# Substitutions in a nanobody against an HTH psq-type domain-containing protein

Target, an HTH psq-type domain-containing protein (possibly one domain of it): MLSKNHHFLKKFSISDAAIAYRKPRSTILKYIKSGDFELDYNNLIEYSQLVKKLGEITSPIRDERDQQIEKLKDEVMHLKKQLNFFKYTSISNKHRLLISHKDSI

Starting nanobody, numbered sequentially like the target: QVQLQESGGGLVQAGGSLRLSCAASGNISNILAMGWYRQAPGKEREFVASIFVSGTTNYADSVKGRFTISRDNAKNTVYLQMNSLKPEDTAVYYCAVARISYSSGPKLEIYWGQGTQVTVSS

The predicted pose of the binder on its target:
Amino acid sequence: MLSKNHHFLKKFSISDAAIAYRKPRSTILKYIKSGDFELDYNNLIEYSQLVKKLGEITSPIRDERDQQIEKLKDEVMHLKKQLNFFKYTSISNKHRLLISHKDSI
Amino acid sequence: QVQLQESGGGLVQAGGSLRLSCAASGNISNILAMGWYRQAPGKEREFVASIFVSGTTNYADSVKGRFTISRDNAKNTVYLQMNSLKPEDTAVYYCAVARISYSSGPKLEIYWGQGTQVTVSS
């Protein structure tokens, strides 16, 4: 059961933001110095500020190229599942022909 | 994939305390944060608390001052100490793990436990 509203990641430390966005800490510090991010009194950054500057961690697709990449990834995953199905069916038929009855392990 | 094992739920009187535990196993690389959600009957699942690998914590306003989240990094285990429990805290409590997958670019993945029932009677 999934919720669309993930407050799980409400506030980030500088280190947490760097890890999540795969950016050097120096890049996060640069954005703080430039005023793109404001630290609260606990030295934490609101996720809304990170989203405004860097986008959602869950990689919202922003243009047609990104959308096409995601479509191609889905097609590759689908084709891999179909290939595994063919492999499974072929192996199963081979076992049936080579063995008078199948004892599955 | 990440497997989550929850424990510590139960029945308790109002004003009492419980301690929930959740151990993560399986593919535990790149865990960003662990935490807890809860869902009461007929209501949407709501955020309770989270802790980042760095130790940074976040709490829902309704539990601040009463609940404390902590983790044991060596055991990949998160704990929720629940004090001053109220009947309104009655819910199924779900452990959650946020993991970053980099295989198709950075992508947040949330893994959920099976849930543990917490019932607070007056």
């Amino acid at each position: 059961m999934l919720s669309k509203n993930h407050h799980f990641l409400k506030k980030f430390s500088i280190s947490d933001a760097a890890i999540a966005y795969r950016k050097p800490r120096s890049t996060i510090l640069k954005y703080i110095k430039s005023g793109d991010f404001e630290l609260d009194y606990n030295n934490l950054i609101e996720y809304s500020q990170l989203v405004k500057k860097l986008g959602e961690i869950t990689s919202p697709i922003r243009d047609e190229r990104d959308q096409q990449i995601e479509k191609l990834k889905d097609e590759v995953m689908h084709l891999k599942k179909q290939l595994n199905f063919f492999k499974y069916t072929s192996i199963s038929n081979k076992h049936r022909l080579l063995i008078s009855h199948k004892d599955s392990i | 994939q990440v497997q989550l094992q929850e424990s510590g739920g139960g029945l308790v009187q109002a004003g009492g305390s419980l301690r929930l535990s959740c151990a993560a196993s399986g593919n535990i690389s790149n865990i960003l944060a662990m935490g807890w959600y809860r869902q009461a009957p007929g209501k949407e699942r709501e955020f309770v608390a989270s802790i980042f690998v760095s130790g940074t914590t976040n709490y829902a306003d309704s539990v601040k001052g009463r609940f404390t989240i902590s983790r044991d990094n060596a055991k990949n285990t998160v704990y929720l100490q629940m004090n001053s429990l109220k009947p309104e805290d009655t819910a199924v409590y779900y452990c959650a793990v946020a993991r970053i997958s980099y295989s198709s670019g950075p992508k947040l993945e949330i893994y959920w436990g099976q849930g543990t029932q917490v019932t607070v009677s007056s």

All structures and binding outcomes below were computed, and none was measured.

## Mutant 1

Ser104 to Gly, in CDR3, left predicted binding about the same. The serine had no stable contact to lose, and glycine only grazed target Arg62. The starting nanobody remained the template.

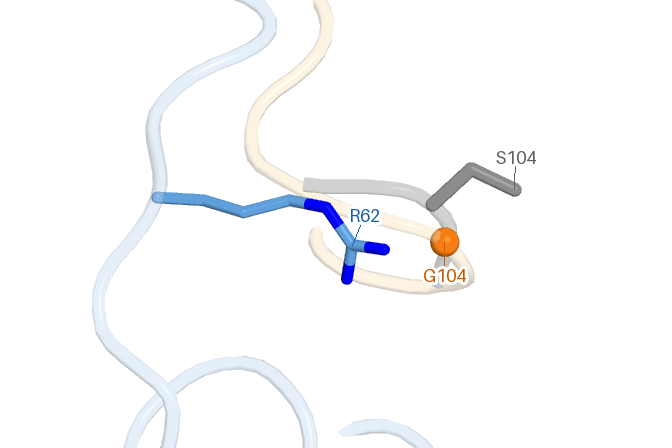
Ser104 to Gly near target Arg62, with old side chains gray, new ones orange and target residues blue. Each close-up shows one of several predicted models, with close polar atoms joined by dashes; a bond that most other predictions lack is treated as absent in the text.

## Mutant 2

Ser50 to Gly and Asn58 to Gln, in CDR2, made little difference to the modelled interaction and were not kept. The binder repositioned, and the hydrogen bond to the backbone of target Phe8 passed from Ser50 to Gln58, possibly an even exchange.

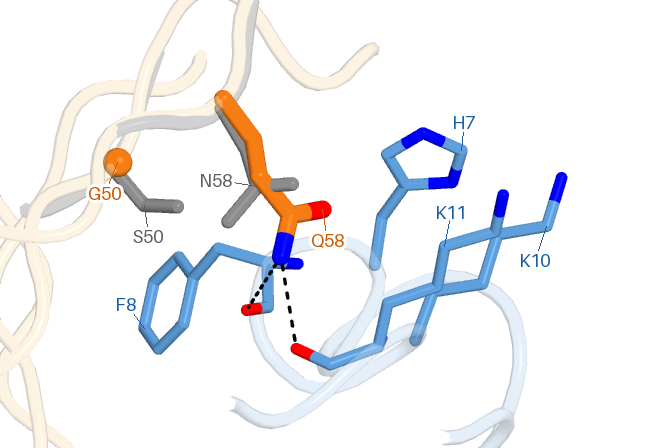
Ser50 to Gly and Asn58 to Gln, with target His7, Phe8, Lys10 and Lys11.

## Mutant 3

Lys107 to Leu, in CDR3, was predicted to be roughly neutral and was not kept. Lysine had only brushed target Ile57, and leucine was similarly peripheral beside target Ile57 and Thr58.

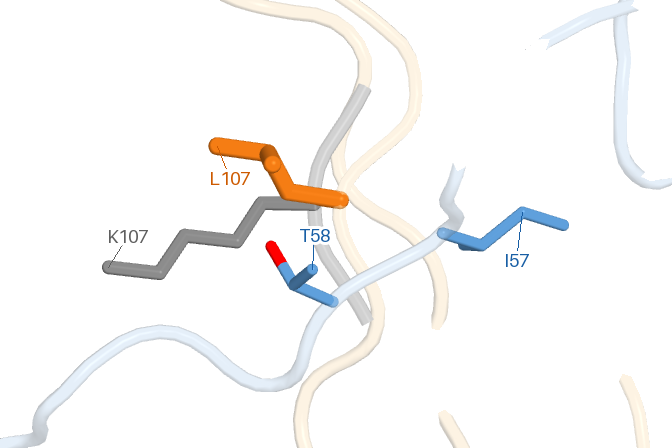
Lys107 to Leu, with target Ile57 and Thr58.

## Mutant 4

Leu32 to Glu (CDR1), Thr56 to Val (CDR2) and Ala98 to Glu (CDR3) together weakened the modelled interaction, and the template was retained. The mutant could not be placed reliably. Leu32 had rested against target Leu9 and Ala20, and Ala98 against target Phe8, so burying charges there may have been costly. Thr56 had hydrogen-bonded to target Asp16, which valine's side chain cannot do.

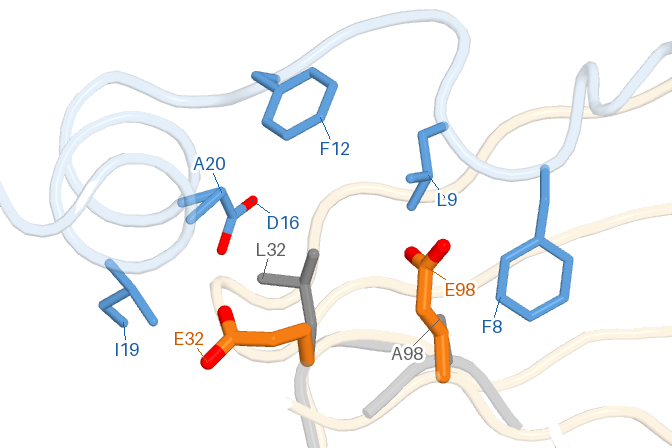
Leu32 to Glu and Ala98 to Glu on the template's pose, near target Phe8, Leu9 and Ala20.

## Mutant 5

With Lys107 to Tyr, predicted binding was essentially unchanged. The ring lay against target Arg62, replacing lysine's slight contact with target Ile57, to no evident benefit. The template stayed.

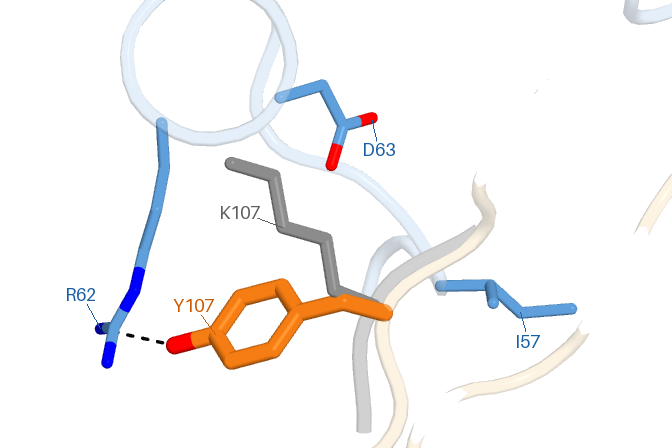
Lys107 to Tyr, with target Ile57, Arg62 and Asp63.

## Mutant 6

Ser54 to Val, in CDR2, was expected to hurt and was dropped. No dependable binding mode emerged. The serine had hydrogen-bonded to target Asp16, and replacing its hydroxyl with a nonpolar group probably deprived that carboxylate of a partner.

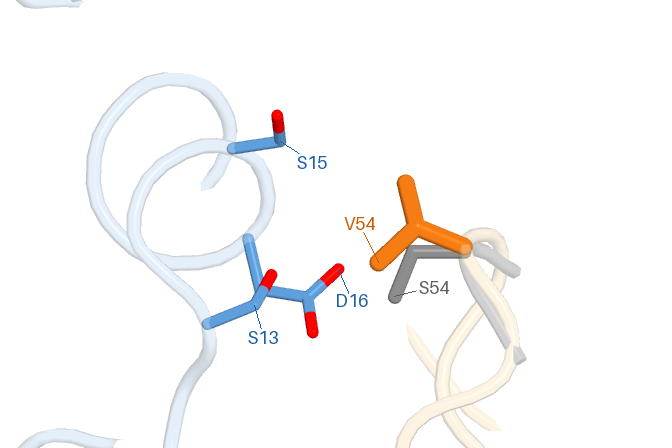
Ser54 to Val on the template's pose, with target Ser13, Ser15 and Asp16.

## Mutant 7

The modelled interaction grew weaker with Leu32 to Val and Phe52 to Asn (CDR2), and the pair was discarded. The mutant's position was uncertain. Both original residues had covered target Leu9, with Phe52 also reaching target Phe12 and Asp16, so the smaller replacements plausibly supplied too little nonpolar surface.

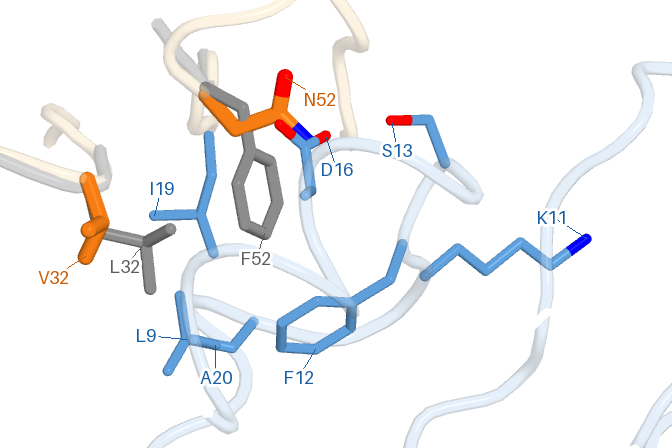
Leu32 to Val and Phe52 to Asn on the template's pose, near target Leu9, Phe12, Asp16 and Ala20.

## Mutant 8

Glu109 to Lys, in CDR3, strengthened the modelled interaction and gave a new template. Glutamate had no lasting partner, whereas lysine just reached target Glu70, and binder Pro106 gained contact with target Tyr21. A positive charge may suit this acidic stretch of the target, although no salt bridge appeared.

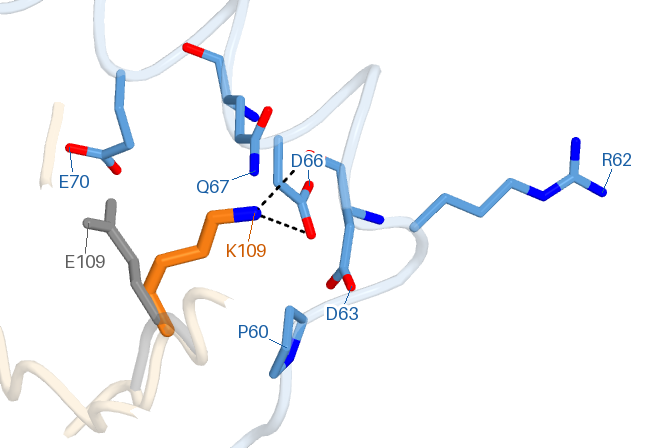
Glu109 to Lys, near target Asp63, Asp66 and Glu70.

## Mutant 9

Ile100 to Ser, in CDR3, was expected to hurt, so the template stood. Serine exchanged light contacts with target Ala20 and Ile57 for a hydrogen bond to target Arg22. Binder Tyr102, however, lost its bond to the backbone of target Ile19, which may have outweighed the gain.

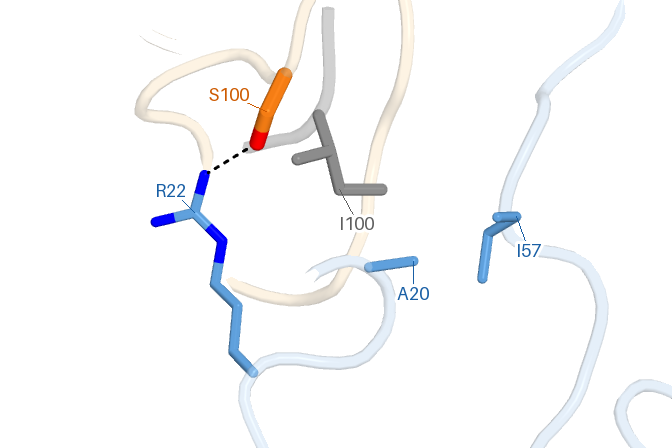
Ile100 to Ser, with target Ala20, Arg22 and Ile57.

## Mutant 10

Asn30 to Tyr, in CDR1, lowered predicted binding and was not adopted. The mutant had no reliable placement, and since asparagine had made no persistent contact, the contacts offered no explanation.

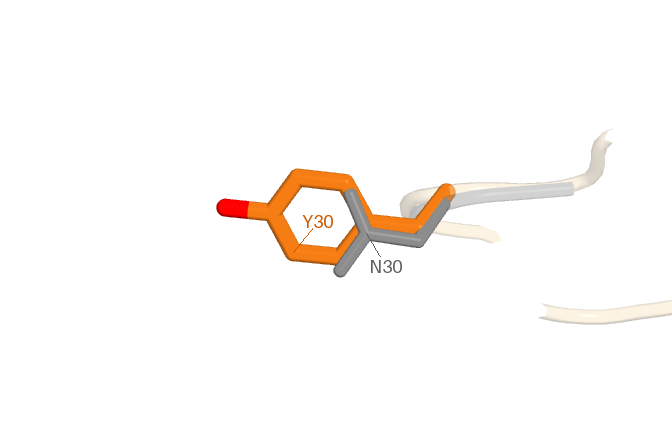
Asn30 to Tyr on the template's pose, with no target residue close enough to draw.

## Mutant 11

Asn30 to Tyr, Phe52 to Leu and Ile100 to Ser together made the modelled interaction stronger, and this mutant became the template. In a rearranged complex, Tyr30 lay against target Arg22, and Leu52 met target Phe8 in place of Leu9 and Phe12. Ser100 hydrogen-bonded to target Arg22 and the backbone of target Ile19, while binder Val53 settled against target Asp16 and Ile19.

Tyr30 and Ser100 had each been unfavorable alone. The smaller residue at 52 may have permitted a fit that suited them, but that substitution was never tested separately.

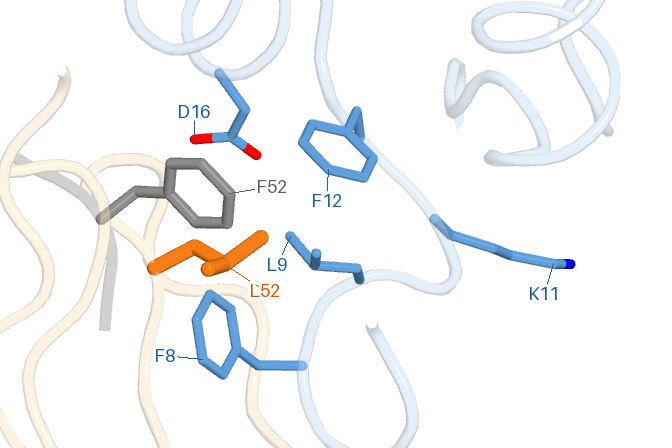
Phe52 to Leu, with target Phe8, Leu9, Phe12 and Asp16.

## Mutant 12

Ser100 to Met and Leu108 to Gln, in CDR3, made the modelled interaction much weaker and were discarded. The binder moved, and Met100 lacked serine's hydrogen bonds to target Ile19 and Arg22. Gln108 touched target Leu9 but lost leucine's contacts with target Phe8 and Ile57 and its backbone bond to target Thr58. Either substitution could have been responsible.

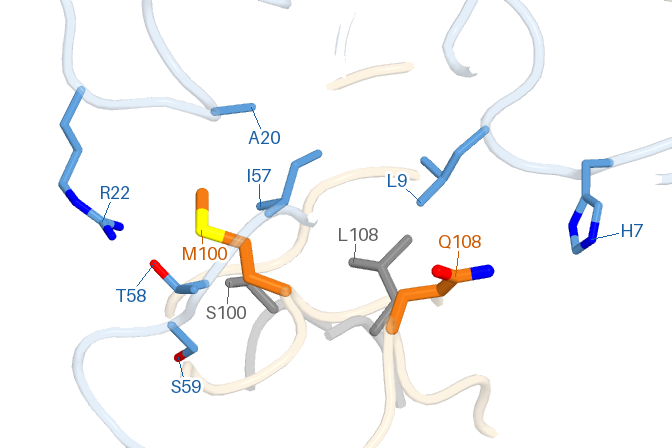
Ser100 to Met and Leu108 to Gln, near target Leu9, Ala20, Arg22, Ile57 and Thr58.

## Mutant 13

Lys107 to Leu was expected to hurt greatly on this template and was rejected. Unlike in mutant 3, lysine now hydrogen-bonded to target Thr58 and lay against target Asp63. Leucine kept only nonpolar contact with Thr58, and binder Leu52 and Leu108 slipped off target Phe8. The lysine had apparently become important in the rearranged complex.

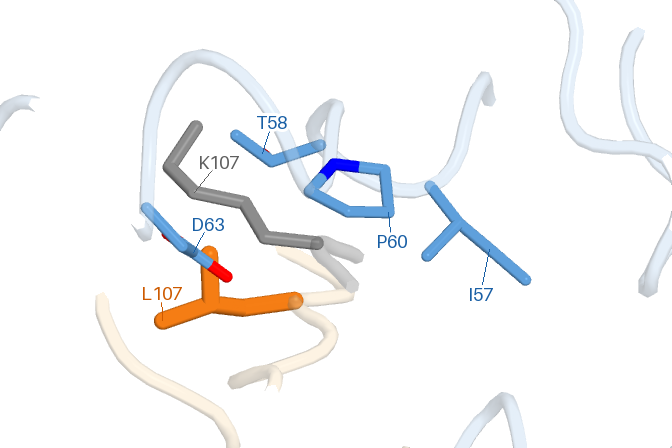
Lys107 to Leu, with target Ile57, Thr58, Pro60 and Asp63.

## Mutant 14

Predicted binding fell sharply with Ser54 to Tyr and Ser100 to Glu, and neither was kept. No trustworthy arrangement was found. Ser54 had hydrogen-bonded to target Asp16, and Ser100 to target Ile19 and Arg22; larger side chains may not fit these close polar sites.

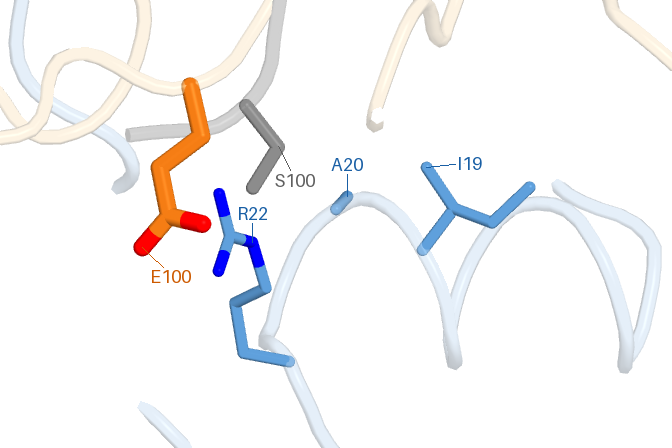
Ser100 to Glu on the template's pose, with target Ile19, Ala20 and Arg22.

## Mutant 15

Leu52 to Ser weakened the modelled interaction, leaving the template in place. Serine touched target Leu9 and hydrogen-bonded to target Asp16 but gave up target Phe8, and binder Val53 lost its contacts with target Asp16 and Ile19. The new bond seemingly did not repay the lost packing.

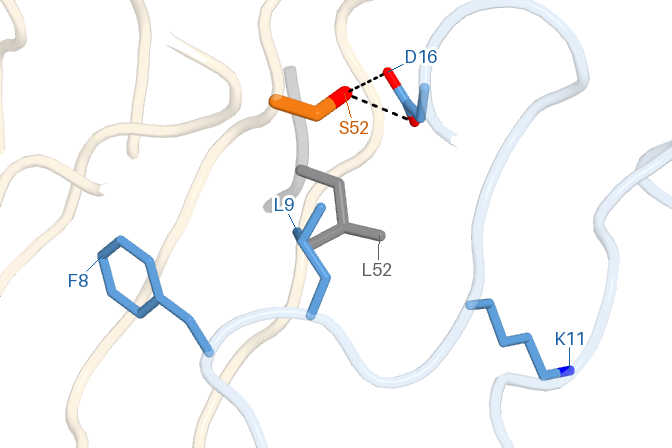
Leu52 to Ser, with target Phe8, Leu9, Lys11 and Asp16.

## Mutant 16

Leu52 to Ala with Ser54 to Phe was expected to hurt severely and was set aside. In an altered pose, Ala52 touched target Leu9 instead of Phe8. Phe54 lay against target Ser15 and Asp16 without serine's hydrogen bonds. Both losses probably mattered, given the weaker predictions for single substitutions at these positions.

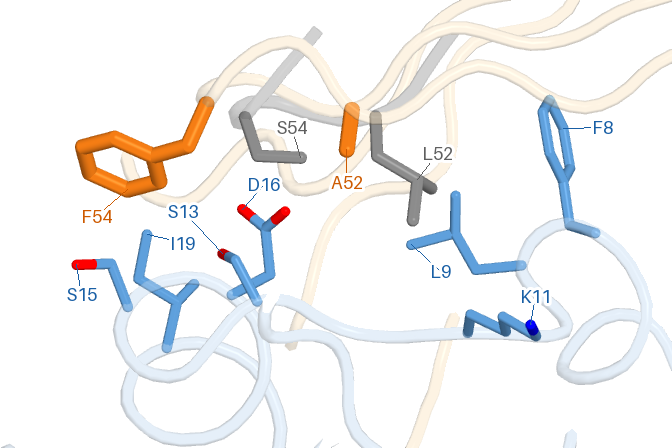
Leu52 to Ala and Ser54 to Phe, near target Phe8, Leu9, Ser15 and Asp16.

## Mutant 17

Thr56 to Val was expected to help and was carried into the template. Threonine by now only skimmed target Lys11, Asp16 and Leu44, having lost its original hydrogen bond. The similarly shaped valine nestled against target Leu44, probably a better match for that nonpolar side chain.

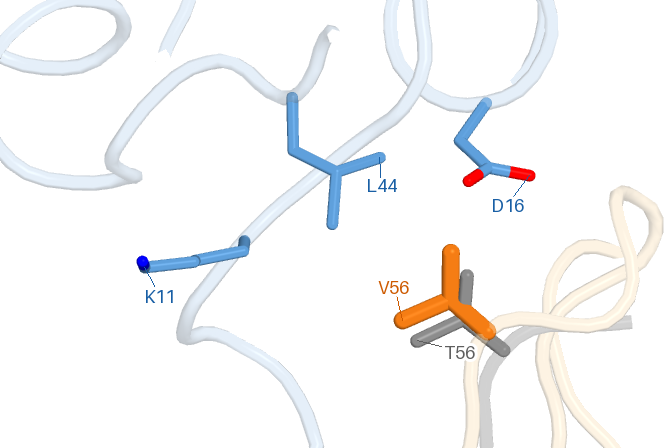
Thr56 to Val, with target Lys11, Asp16 and Leu44.

## Mutant 18

The modelled interaction became stronger with Tyr102 to Met and Ile110 to Asp, in CDR3, and both were kept. Met102 preserved contact with target Arg22. Ile110 had touched target Leu2, whereas Asp110 hydrogen-bonded to target His6. As the binder resettled, its Leu32 reached target Phe8 and its Tyr37 bonded to the backbone of target Asn5, although Pro106 lost contact with target Ile57 and Thr58. The new polar contacts may have helped, but the substitutions were not separated.

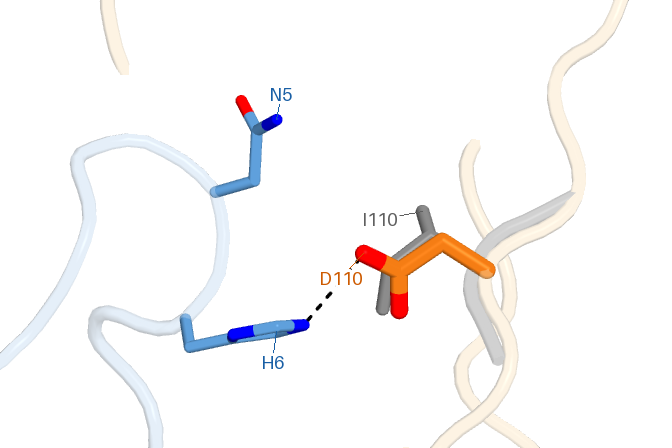
Ile110 to Asp, with target Asn5 and His6.

## Final design and target preferences

Mutant 18 was the best design, with a confidently modelled interface and far stronger predicted binding than the start. It carried Tyr30, Leu52, Val56, Ser100, Met102, Lys109 and Asp110.

Final sequence: QVQLQESGGGLVQAGGSLRLSCAASGNISYILAMGWYRQAPGKEREFVASILVSGVTNYADSVKGRFTISRDNAKNTVYLQMNSLKPEDTAVYYCAVARSSMSSGPKLKDYWGQGTQVTVSS

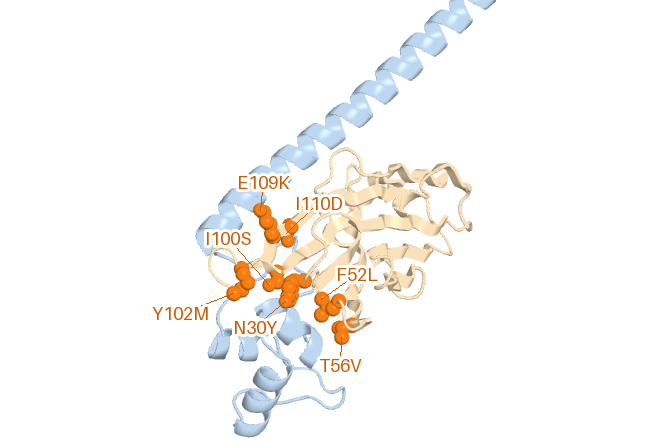
The final complex, with target pale blue, binder pale orange and side chains differing from the start as orange spheres.

The predictions favored nonpolar cover for target Phe8 and Phe12, supplied by binder Leu32 and Leu52, with Ala98 and Leu108 also meeting Phe8, and Val56 against target Leu44. They favored small hydrogen-bonding residues nearby: Ser54 at target Asp16 and, alongside Tyr30 and Leu52, Ser100 at target Ile19 to Arg22. Lysine was preferred at binder 109 and, after the rearrangement, at 107, while Asp110 paired with target His6. The final model also had framework salt bridges, untested by substitution, from binder Glu44 to target Lys4 and Lys71 and from binder Arg45 to target Asp74.

The predictions disfavored nonpolar or bulky residues at binder 54, very small or polar ones at 52, and combinations that placed charges at 32 and 98, enlarged Ser100 or made Leu108 polar. Several preferences depended on the pose, so a substitution's predicted effect on one template did not always hold on another.